# Changes to an antibody Fv against a PEP-utilising enzyme mobile domain

The target is a PEP-utilising enzyme mobile domain-containing protein from the Patescibacteria group.

Target sequence: MGNKVLLKGTGASPGIVRGIVRLVKFQEEVEMLSQGEILVTSFINPDFVSSIKRNPKISGIITDKGGATCHAAIIAREFKISYIAGAAGATKRLKNNLEVIIDGGKGIIYEAPQ

Starting Fv, with each chain numbered sequentially: VH: QVQLQQSGAELVRPGTSVKISCKASGYTSSSPLFGWVKQRPGHGLEWIGDIIFSDGETNYNEKFKGKATLTADTSSSTAYMQLSSLTSEDSAVYFCATLTATGMYWGQGTTLTVSS VL: DIQMTQSSSSFSVSLGDRTTITCKASEDVNMWVAWFQQKPGNAPRLLISGASKLQTGVPSRFSGSGSGKDYTLSITSLQTEDVATYYCQQSASDPLTFGGGTKLEIK

The predicted pose of the binder on its target:
Amino acid sequence: MGNKVLLKGTGASPGIVRGIVRLVKFQEEVEMLSQGEILVTSFINPDFVSSIKRNPKISGIITDKGGATCHAAIIAREFKISYIAGAAGATKRLKNNLEVIIDGGKGIIYEAPQ
Amino acid sequence: QVQLQQSGAELVRPGTSVKISCKASGYTSSSPLFGWVKQRPGHGLEWIGDIIFSDGETNYNEKFKGKATLTADTSSSTAYMQLSSLTSEDSAVYFCATLTATGMYWGQGTTLTVSS
Amino acid sequence: DIQMTQSSSSFSVSLGDRTTITCKASEDVNMWVAWFQQKPGNAPRLLISGASKLQTGVPSRFSGSGSGKDYTLSITSLQTEDVATYYCQQSASDPLTFGGGTKLEIK
């Protein structure tokens, strides 16, 4: 992939997906996301997981914290949602509505080509 | 119902290697995650690492890199952990466990004794 | 690594009493705490996940609570079959780490 690397984290669930960043603070917002959108938040707690299960069509997840063995990663793999965990500063560096390509296997976030 | 059956107890000499198996049945996930845990008396429980069965992707506790090697054979539904360069500090009970969205299931444990 | 500390290594408790086992994380684990019961010669058994979610088949006298860094497992109306060692575990960050265990005994 020749695209500019924006950020790296831990690959938590494989998949190379292109999508629109949606910064989320509250789990209720997860259920409003559409296919092609990438959930970006600081951390996923058990309530967030419930919301993801109810909206499994989201294309990807990026979190500031977490790891490859965490419960959110297990859920993402079972629903085949691309997930990058432990991408420190993602909620501050990735702007809402930014188009990105993420590699959930390698833990790399790329700027999408124009 | 998920069931995990581990290979039997091992008595081995220092400096050798051992390979512990964990055969799974009854799971419904297409890509279950299998983890390995070390338990020594007085040292509690330590997570060694895990492997995703379908693609062989591993995640190791840094403490066990170079000591443990995790592999999987999907045709036999068996996960493996090889421990190398054995010392007395490797003497322990080793558990495999599967982690799924719905729960966690454990093997019966494999006792490893490294004896000089 | 996130350290999980169980301050008591053992308790002696009377039958029928309530007991509480505590676990402190070195960092905020955002309720990603599990509690396990282990009896001698057996594998651990998952009791509680997500800080407070009781697992199927686990008696309702077990409960979990906590947030941030501080978590508890409570057993009301202690029974003889509850004699075991109890471990907390965090799954918020790699590697997964366990507390040192708390052995529960009957007086």

All structures and binding effects described here are computed, not observed.

## Light-chain L96H

With light-chain L96H, predicted binding deteriorates sharply from the starting design, our first reference. Leu96 in CDR-L3 packs against the target's Thr69, whereas the histidine mutant has no reliable docked position. A polar ring may be costly to bury here.

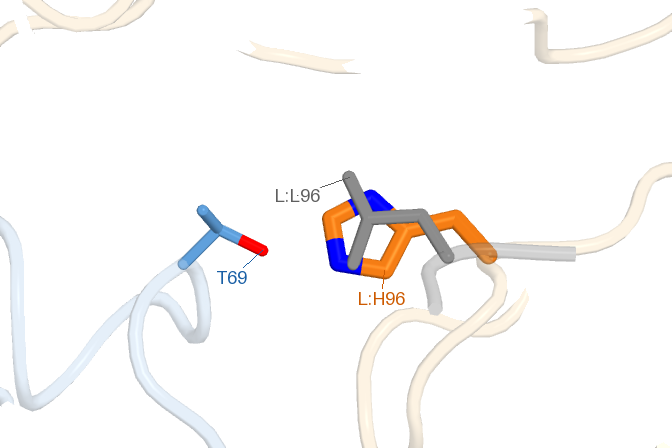
Light-chain L96H beside target Thr69, with the old side chain gray, the new one orange and the target blue. Here and below, any dashes link polar atoms that lie close in one sampled model; the text counts only contacts that most of the models share.

## Heavy-chain A101N

In this model, heavy-chain A101N appears to leave the Fv far worse at binding. Ala101 in CDR-H3 hydrogen-bonds through its backbone to the target's Glu78. Asparagine could in principle do the same, so that contact does not explain why the mutant cannot be placed with confidence.

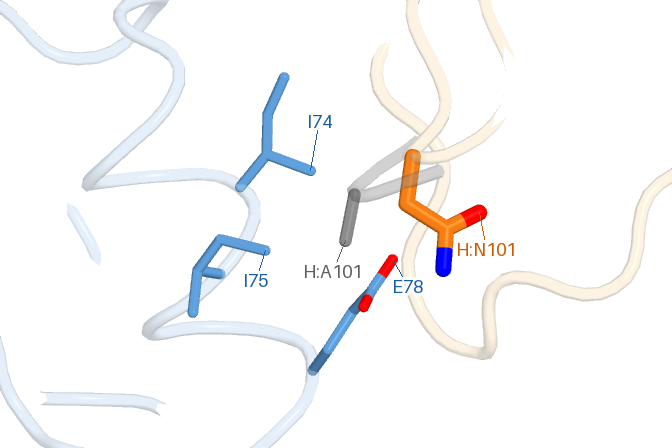
Heavy-chain A101N with target Ile74, Ile75 and Glu78.

## Light-chain L96F

With light-chain L96F, the target should be held more tightly. Phenylalanine keeps leucine's contact with target Thr69 and also reaches Cys70. Heavy-chain Trp47 leaves Thr69, but heavy-chain Leu33 meets target Ile74, and heavy-chain Leu99 and light-chain Ser91 engage target His71. Given the histidine result, the site seems to welcome a ring provided it is nonpolar. This mutant becomes the reference.

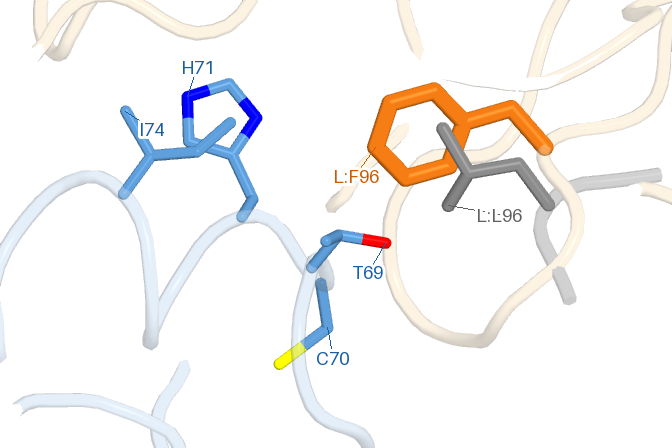
Light-chain L96F with target Thr69, Cys70, His71 and Ile74.

## Heavy-chain A101P

Heavy-chain A101P is likely a much poorer binder than the reference. Alanine both touches target Glu78 and makes a backbone hydrogen bond to it, while proline yields no dependable complex. Proline lacks an amide hydrogen and restricts the loop, which may contribute, although asparagine fares as badly without those limitations.

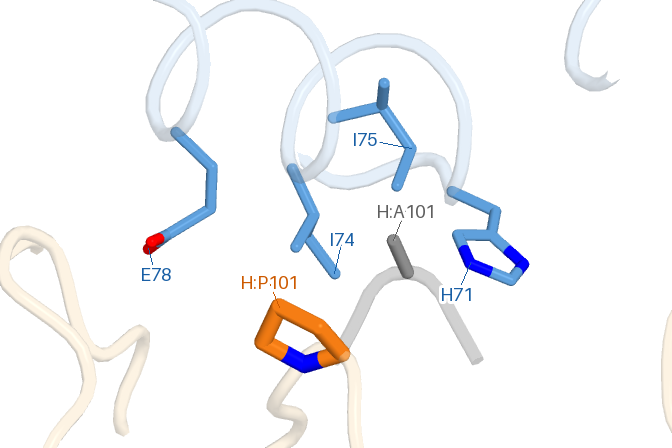
Heavy-chain A101P with target His71, Ile74, Ile75 and Glu78.

## Heavy-chain L99G

The heavy-chain L99G mutant behaves in the model as a severely compromised binder. Leu99 in CDR-H3 rests on the target's helical His71 and Ile74, and with glycine the docking becomes uncertain. The change probably removes useful nonpolar surface and loosens the loop.

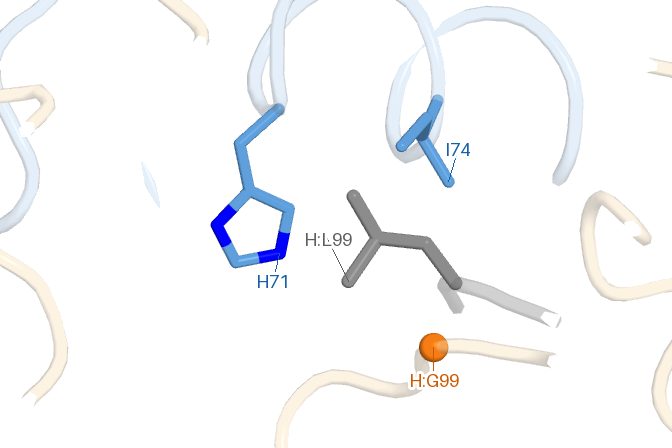
Heavy-chain L99G with target His71 and Ile74.

## Light-chain N30Y

With light-chain N30Y, predicted binding improves over the reference. Asn30 in CDR-L1 touches target Phe43. Tyrosine keeps that contact and extends to Lys65, while light-chain Trp32 picks up target Ile75. A broad ring plausibly covers the phenyl group and lysine's aliphatic stem better than a short amide can. Tyr30 is carried forward.

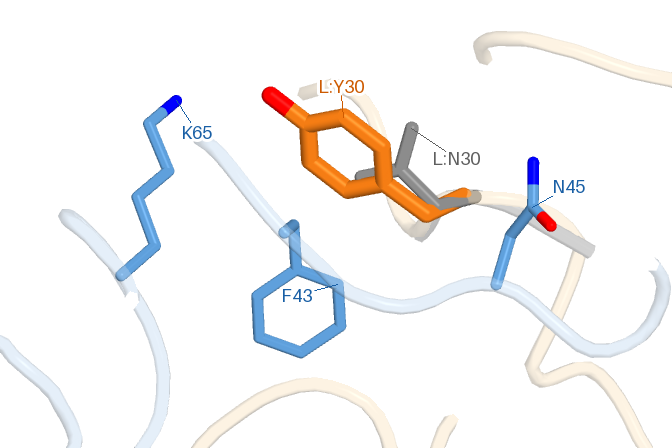
Light-chain N30Y with target Phe43, Asn45 and Lys65.

## Heavy-chain G103T

Heavy-chain G103T appears to leave the modelled Fv better at binding. Neither residue at this CDR-H3 position makes a lasting contact with the target. However, heavy-chain Thr100 and Ala101 gain backbone hydrogen bonds to target His71, and Ala101 packs against Ile75. Heavy-chain Leu99 lets go of His71, and light-chain Trp32 of target Phe43. I suspect threonine steadies the loop in a more favorable shape. This is the new reference.

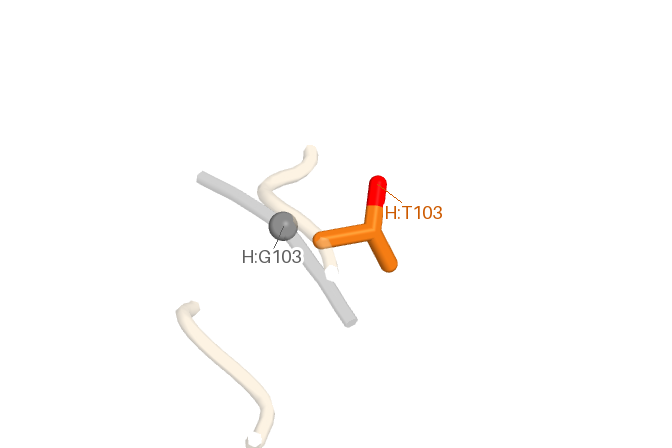
Heavy-chain G103T, with no target residue near enough to draw.

## Heavy-chain S31D

With heavy-chain S31D, the target is expected to be held about as tightly as before. Ser31 in CDR-H1 has no regular partner, and aspartate only grazes target Arg77. The charges are complementary, but so marginal an encounter probably adds little. Serine stays.

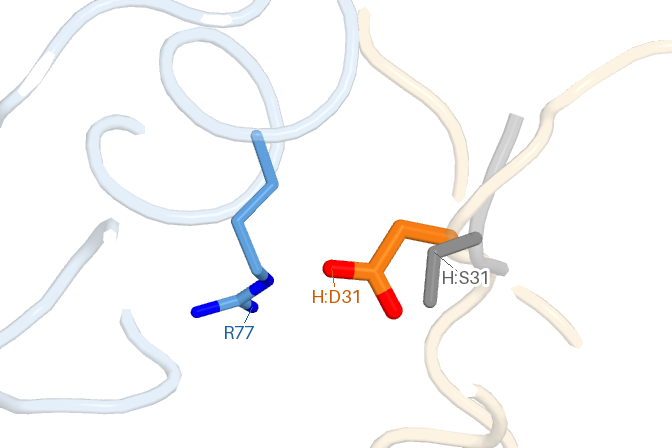
Heavy-chain S31D near target Arg77.

## Heavy-chain T100S and A101E, light-chain D94T

Heavy-chain T100S and A101E with light-chain D94T likely make a poorer binder than the reference. Ser100 loses threonine's backbone bond to target His71. Glu101 keeps the target's His71 and Ile75 and forms a salt bridge with Lys53, but loses the bond to Glu78 and brings a like charge close to it.

In CDR-L3, Asp94 hydrogen-bonds to the target backbone at Ala68, Thr69 and Cys70, as well as to the Thr69 side chain. Thr94 sustains none of this, perhaps because that loop calls for a carboxylate. The changes cannot be judged separately, and none is kept.

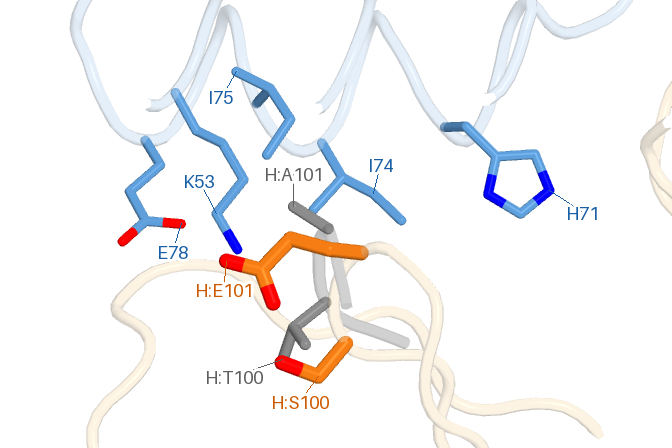
Heavy-chain A101E and T100S with target Lys53, His71, Ile74, Ile75 and Glu78.

## Heavy-chain S29Y

The heavy-chain S29Y mutant is predicted to be roughly equivalent to the reference. Ser29 in CDR-H1 makes no consistent contact, whereas tyrosine lies against target Glu78 and hydrogen-bonds to it. That bond may merely replace one to water. The reference stands.

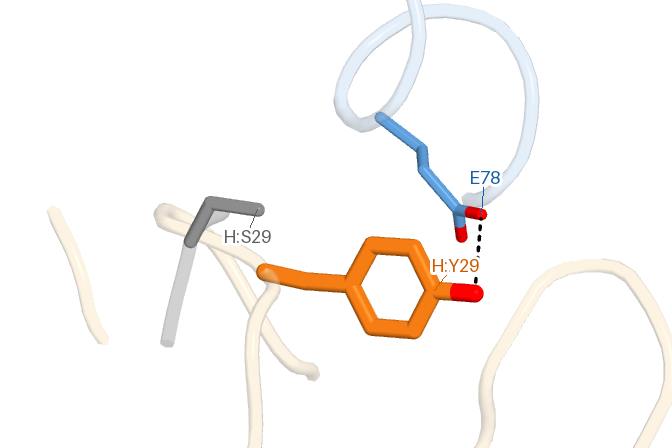
Heavy-chain S29Y beside target Glu78.

## Heavy-chain A101Y, light-chain Y30S and G50M

With heavy-chain A101Y plus light-chain Y30S and G50M, computed binding deteriorates. Tyr101 retains alanine's contacts, adds packing on target Val49, Glu78 and Phe79, and hydrogen-bonds to Lys53, so a large residue can fit here. Ser30 keeps target Phe43 but gives up Lys65. In CDR-L2, Met50 presses on target Pro46, which glycine only brushes. Heavy-chain Thr100 also loses its bond to target His71. No single change can be blamed, and all are dropped.

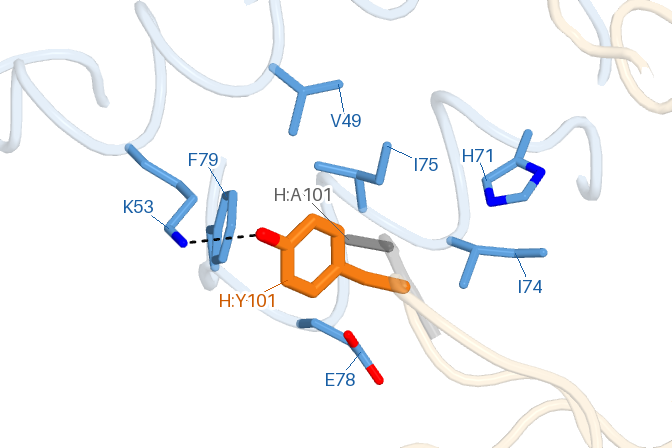
Heavy-chain A101Y with target Val49, Lys53, Ile75, Glu78 and Phe79.

## Heavy-chain L33T and N59H, light-chain S91F

In this model, heavy-chain L33T and N59H with light-chain S91F leave the Fv worse at binding. Thr33 in CDR-H1 holds target Ile74 but no longer reaches Thr69. His59 in CDR-H2 loses asparagine's hydrogen bond to Thr69, and heavy-chain Asp50 and Ile52 also disengage from that residue. Phe91 in CDR-L3 keeps the packing and backbone bond to target His71 but lacks serine's side-chain bond. Losing the grip on Thr69 is a plausible cause, though the effects are entangled. The reference is unchanged.

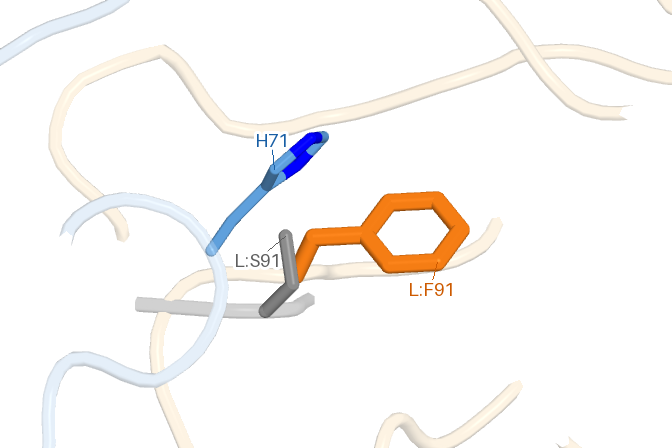
Light-chain S91F against target His71.

## Light-chain W32I

With light-chain W32I, the target should be held far more weakly. Trp32 in CDR-L1 hydrogen-bonds to the backbone of target Ile44 and packs against Ile44, Asn45, Pro46, Val49, His71 and Ile75. The isoleucine mutant finds no convincing binding mode, presumably because it has neither the indole's breadth nor its hydrogen-bond donor.

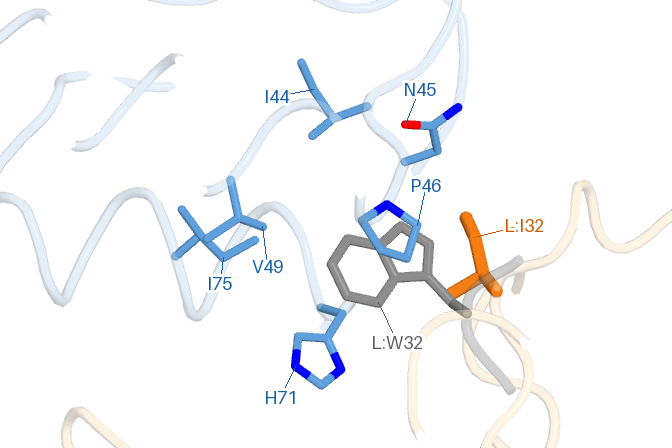
Light-chain W32I laid onto the reference pose, with target Ile44, Asn45, Pro46, Val49, His71 and Ile75.

## Light-chain S91G

Light-chain S91G is likely a poorer binder than the reference. Glycine preserves the backbone bond to target His71 but forfeits serine's packing and side-chain hydrogen bond. Heavy-chain Thr100 and Ala101 lose their bonds to His71 too, suggesting that the serine helps position this histidine for CDR-H3. Serine stays.

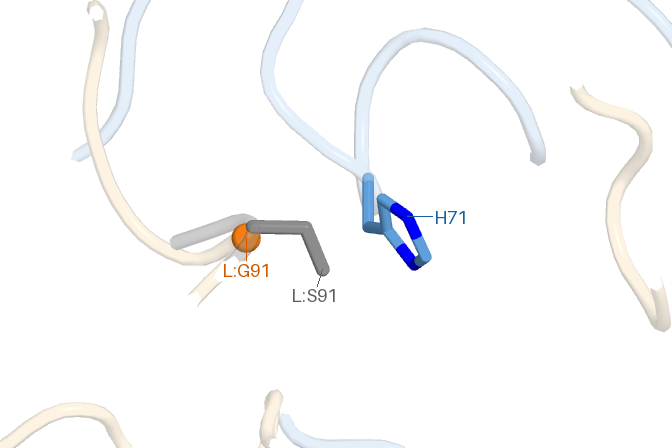
Light-chain S91G beside target His71.

## Light-chain G50D

The light-chain G50D mutant behaves computationally as a compromised binder and is set aside. Aspartate packs against target Pro46 where glycine hardly reaches it, but heavy-chain Thr100 and Ala101 lose their bonds to target His71. The Thr100 bond also disappears in the mutant carrying Met50, so a side chain here may nudge the target away from CDR-H3.

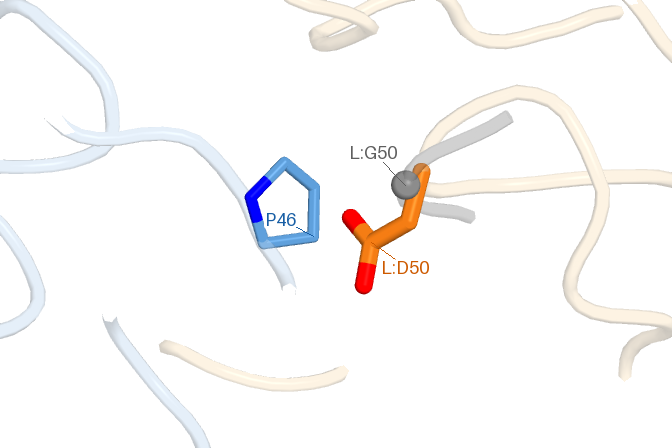
Light-chain G50D beside target Pro46.

## Heavy-chain E57R and L99P, light-chain S93E

With heavy-chain E57R and L99P plus light-chain S93E, predicted binding improves over the reference. Glu57 in CDR-H2 and Ser93 in CDR-L3 have no stable target partners, whereas Arg57 hydrogen-bonds to the backbone of target Gly11 and Glu93 to that of Gly66. Pro99 keeps leucine's contact with target Ile74, its ring perhaps supplying the surface and rigidity that glycine lacks. Light-chain Asp94 gains target Gly67, while light-chain Phe96 leaves Thr69. The changes share the credit and are all kept.

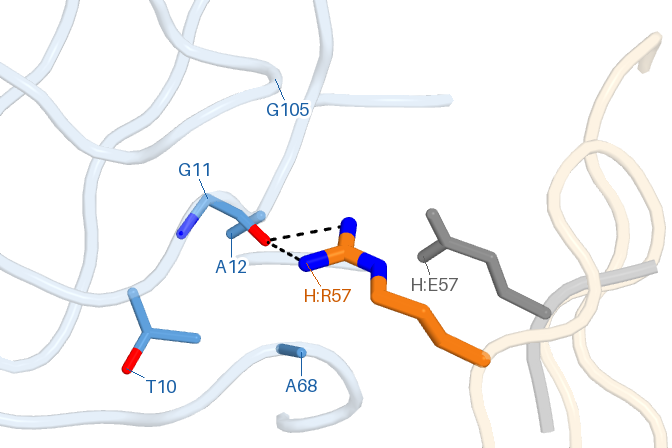
Heavy-chain E57R with target Thr10, Gly11, Ala12, Ala68 and Gly105.

## What this target wants from a binder

The best design combines heavy-chain E57R, L99P and G103T with light-chain N30Y, S93E and L96F. It is predicted to bind far better than the start, with a confidently modelled interface.

Final sequence: VH: QVQLQQSGAELVRPGTSVKISCKASGYTSSSPLFGWVKQRPGHGLEWIGDIIFSDGRTNYNEKFKGKATLTADTSSSTAYMQLSSLTSEDSAVYFCATPTATTMYWGQGTTLTVSS VL: DIQMTQSSSSFSVSLGDRTTITCKASEDVYMWVAWFQQKPGNAPRLLISGASKLQTGVPSRFSGSGSGKDYTLSITSLQTEDVATYYCQQSAEDPFTFGGGTKLEIK

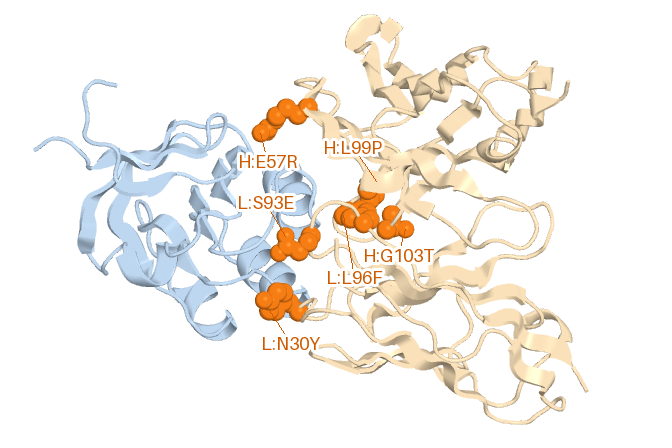
The final complex, with the target pale blue, the binder pale orange and the changed side chains as orange spheres.

The predictions favor aromatic residues at three light-chain positions: Trp32 across the target's Ile44–Val49 stretch, Tyr30 on Phe43, and nonpolar Phe96 against Cys70 and Ile74.

They also favor precise polar contacts. Light-chain Asp94 binds the target's Ala68–Cys70 backbone, while heavy-chain Asp50 and Asn59 hydrogen-bond to Thr69. Target His71 is held by the small hydroxyl side chain of light-chain Ser91 and the backbone of heavy-chain Thr100 and Ala101, apparently helped indirectly by heavy-chain Thr103. Target Ile74 suits nonpolar residues at heavy-chain 33 and 99. The long side chains of heavy-chain Arg57 and light-chain Glu93 reach further target backbone, though their individual worth is untested.

The models argue against shrinking light-chain Trp32 or Ser91, placing histidine at light-chain 96 or aspartate at light-chain 50, and using glycine at heavy-chain 99 or asparagine or proline at heavy-chain 101. Extra contacts with target Arg77 or Glu78 bring no clear predicted gain on their own, and new contacts are a poor trade when the hold on Thr69 or His71 is lost.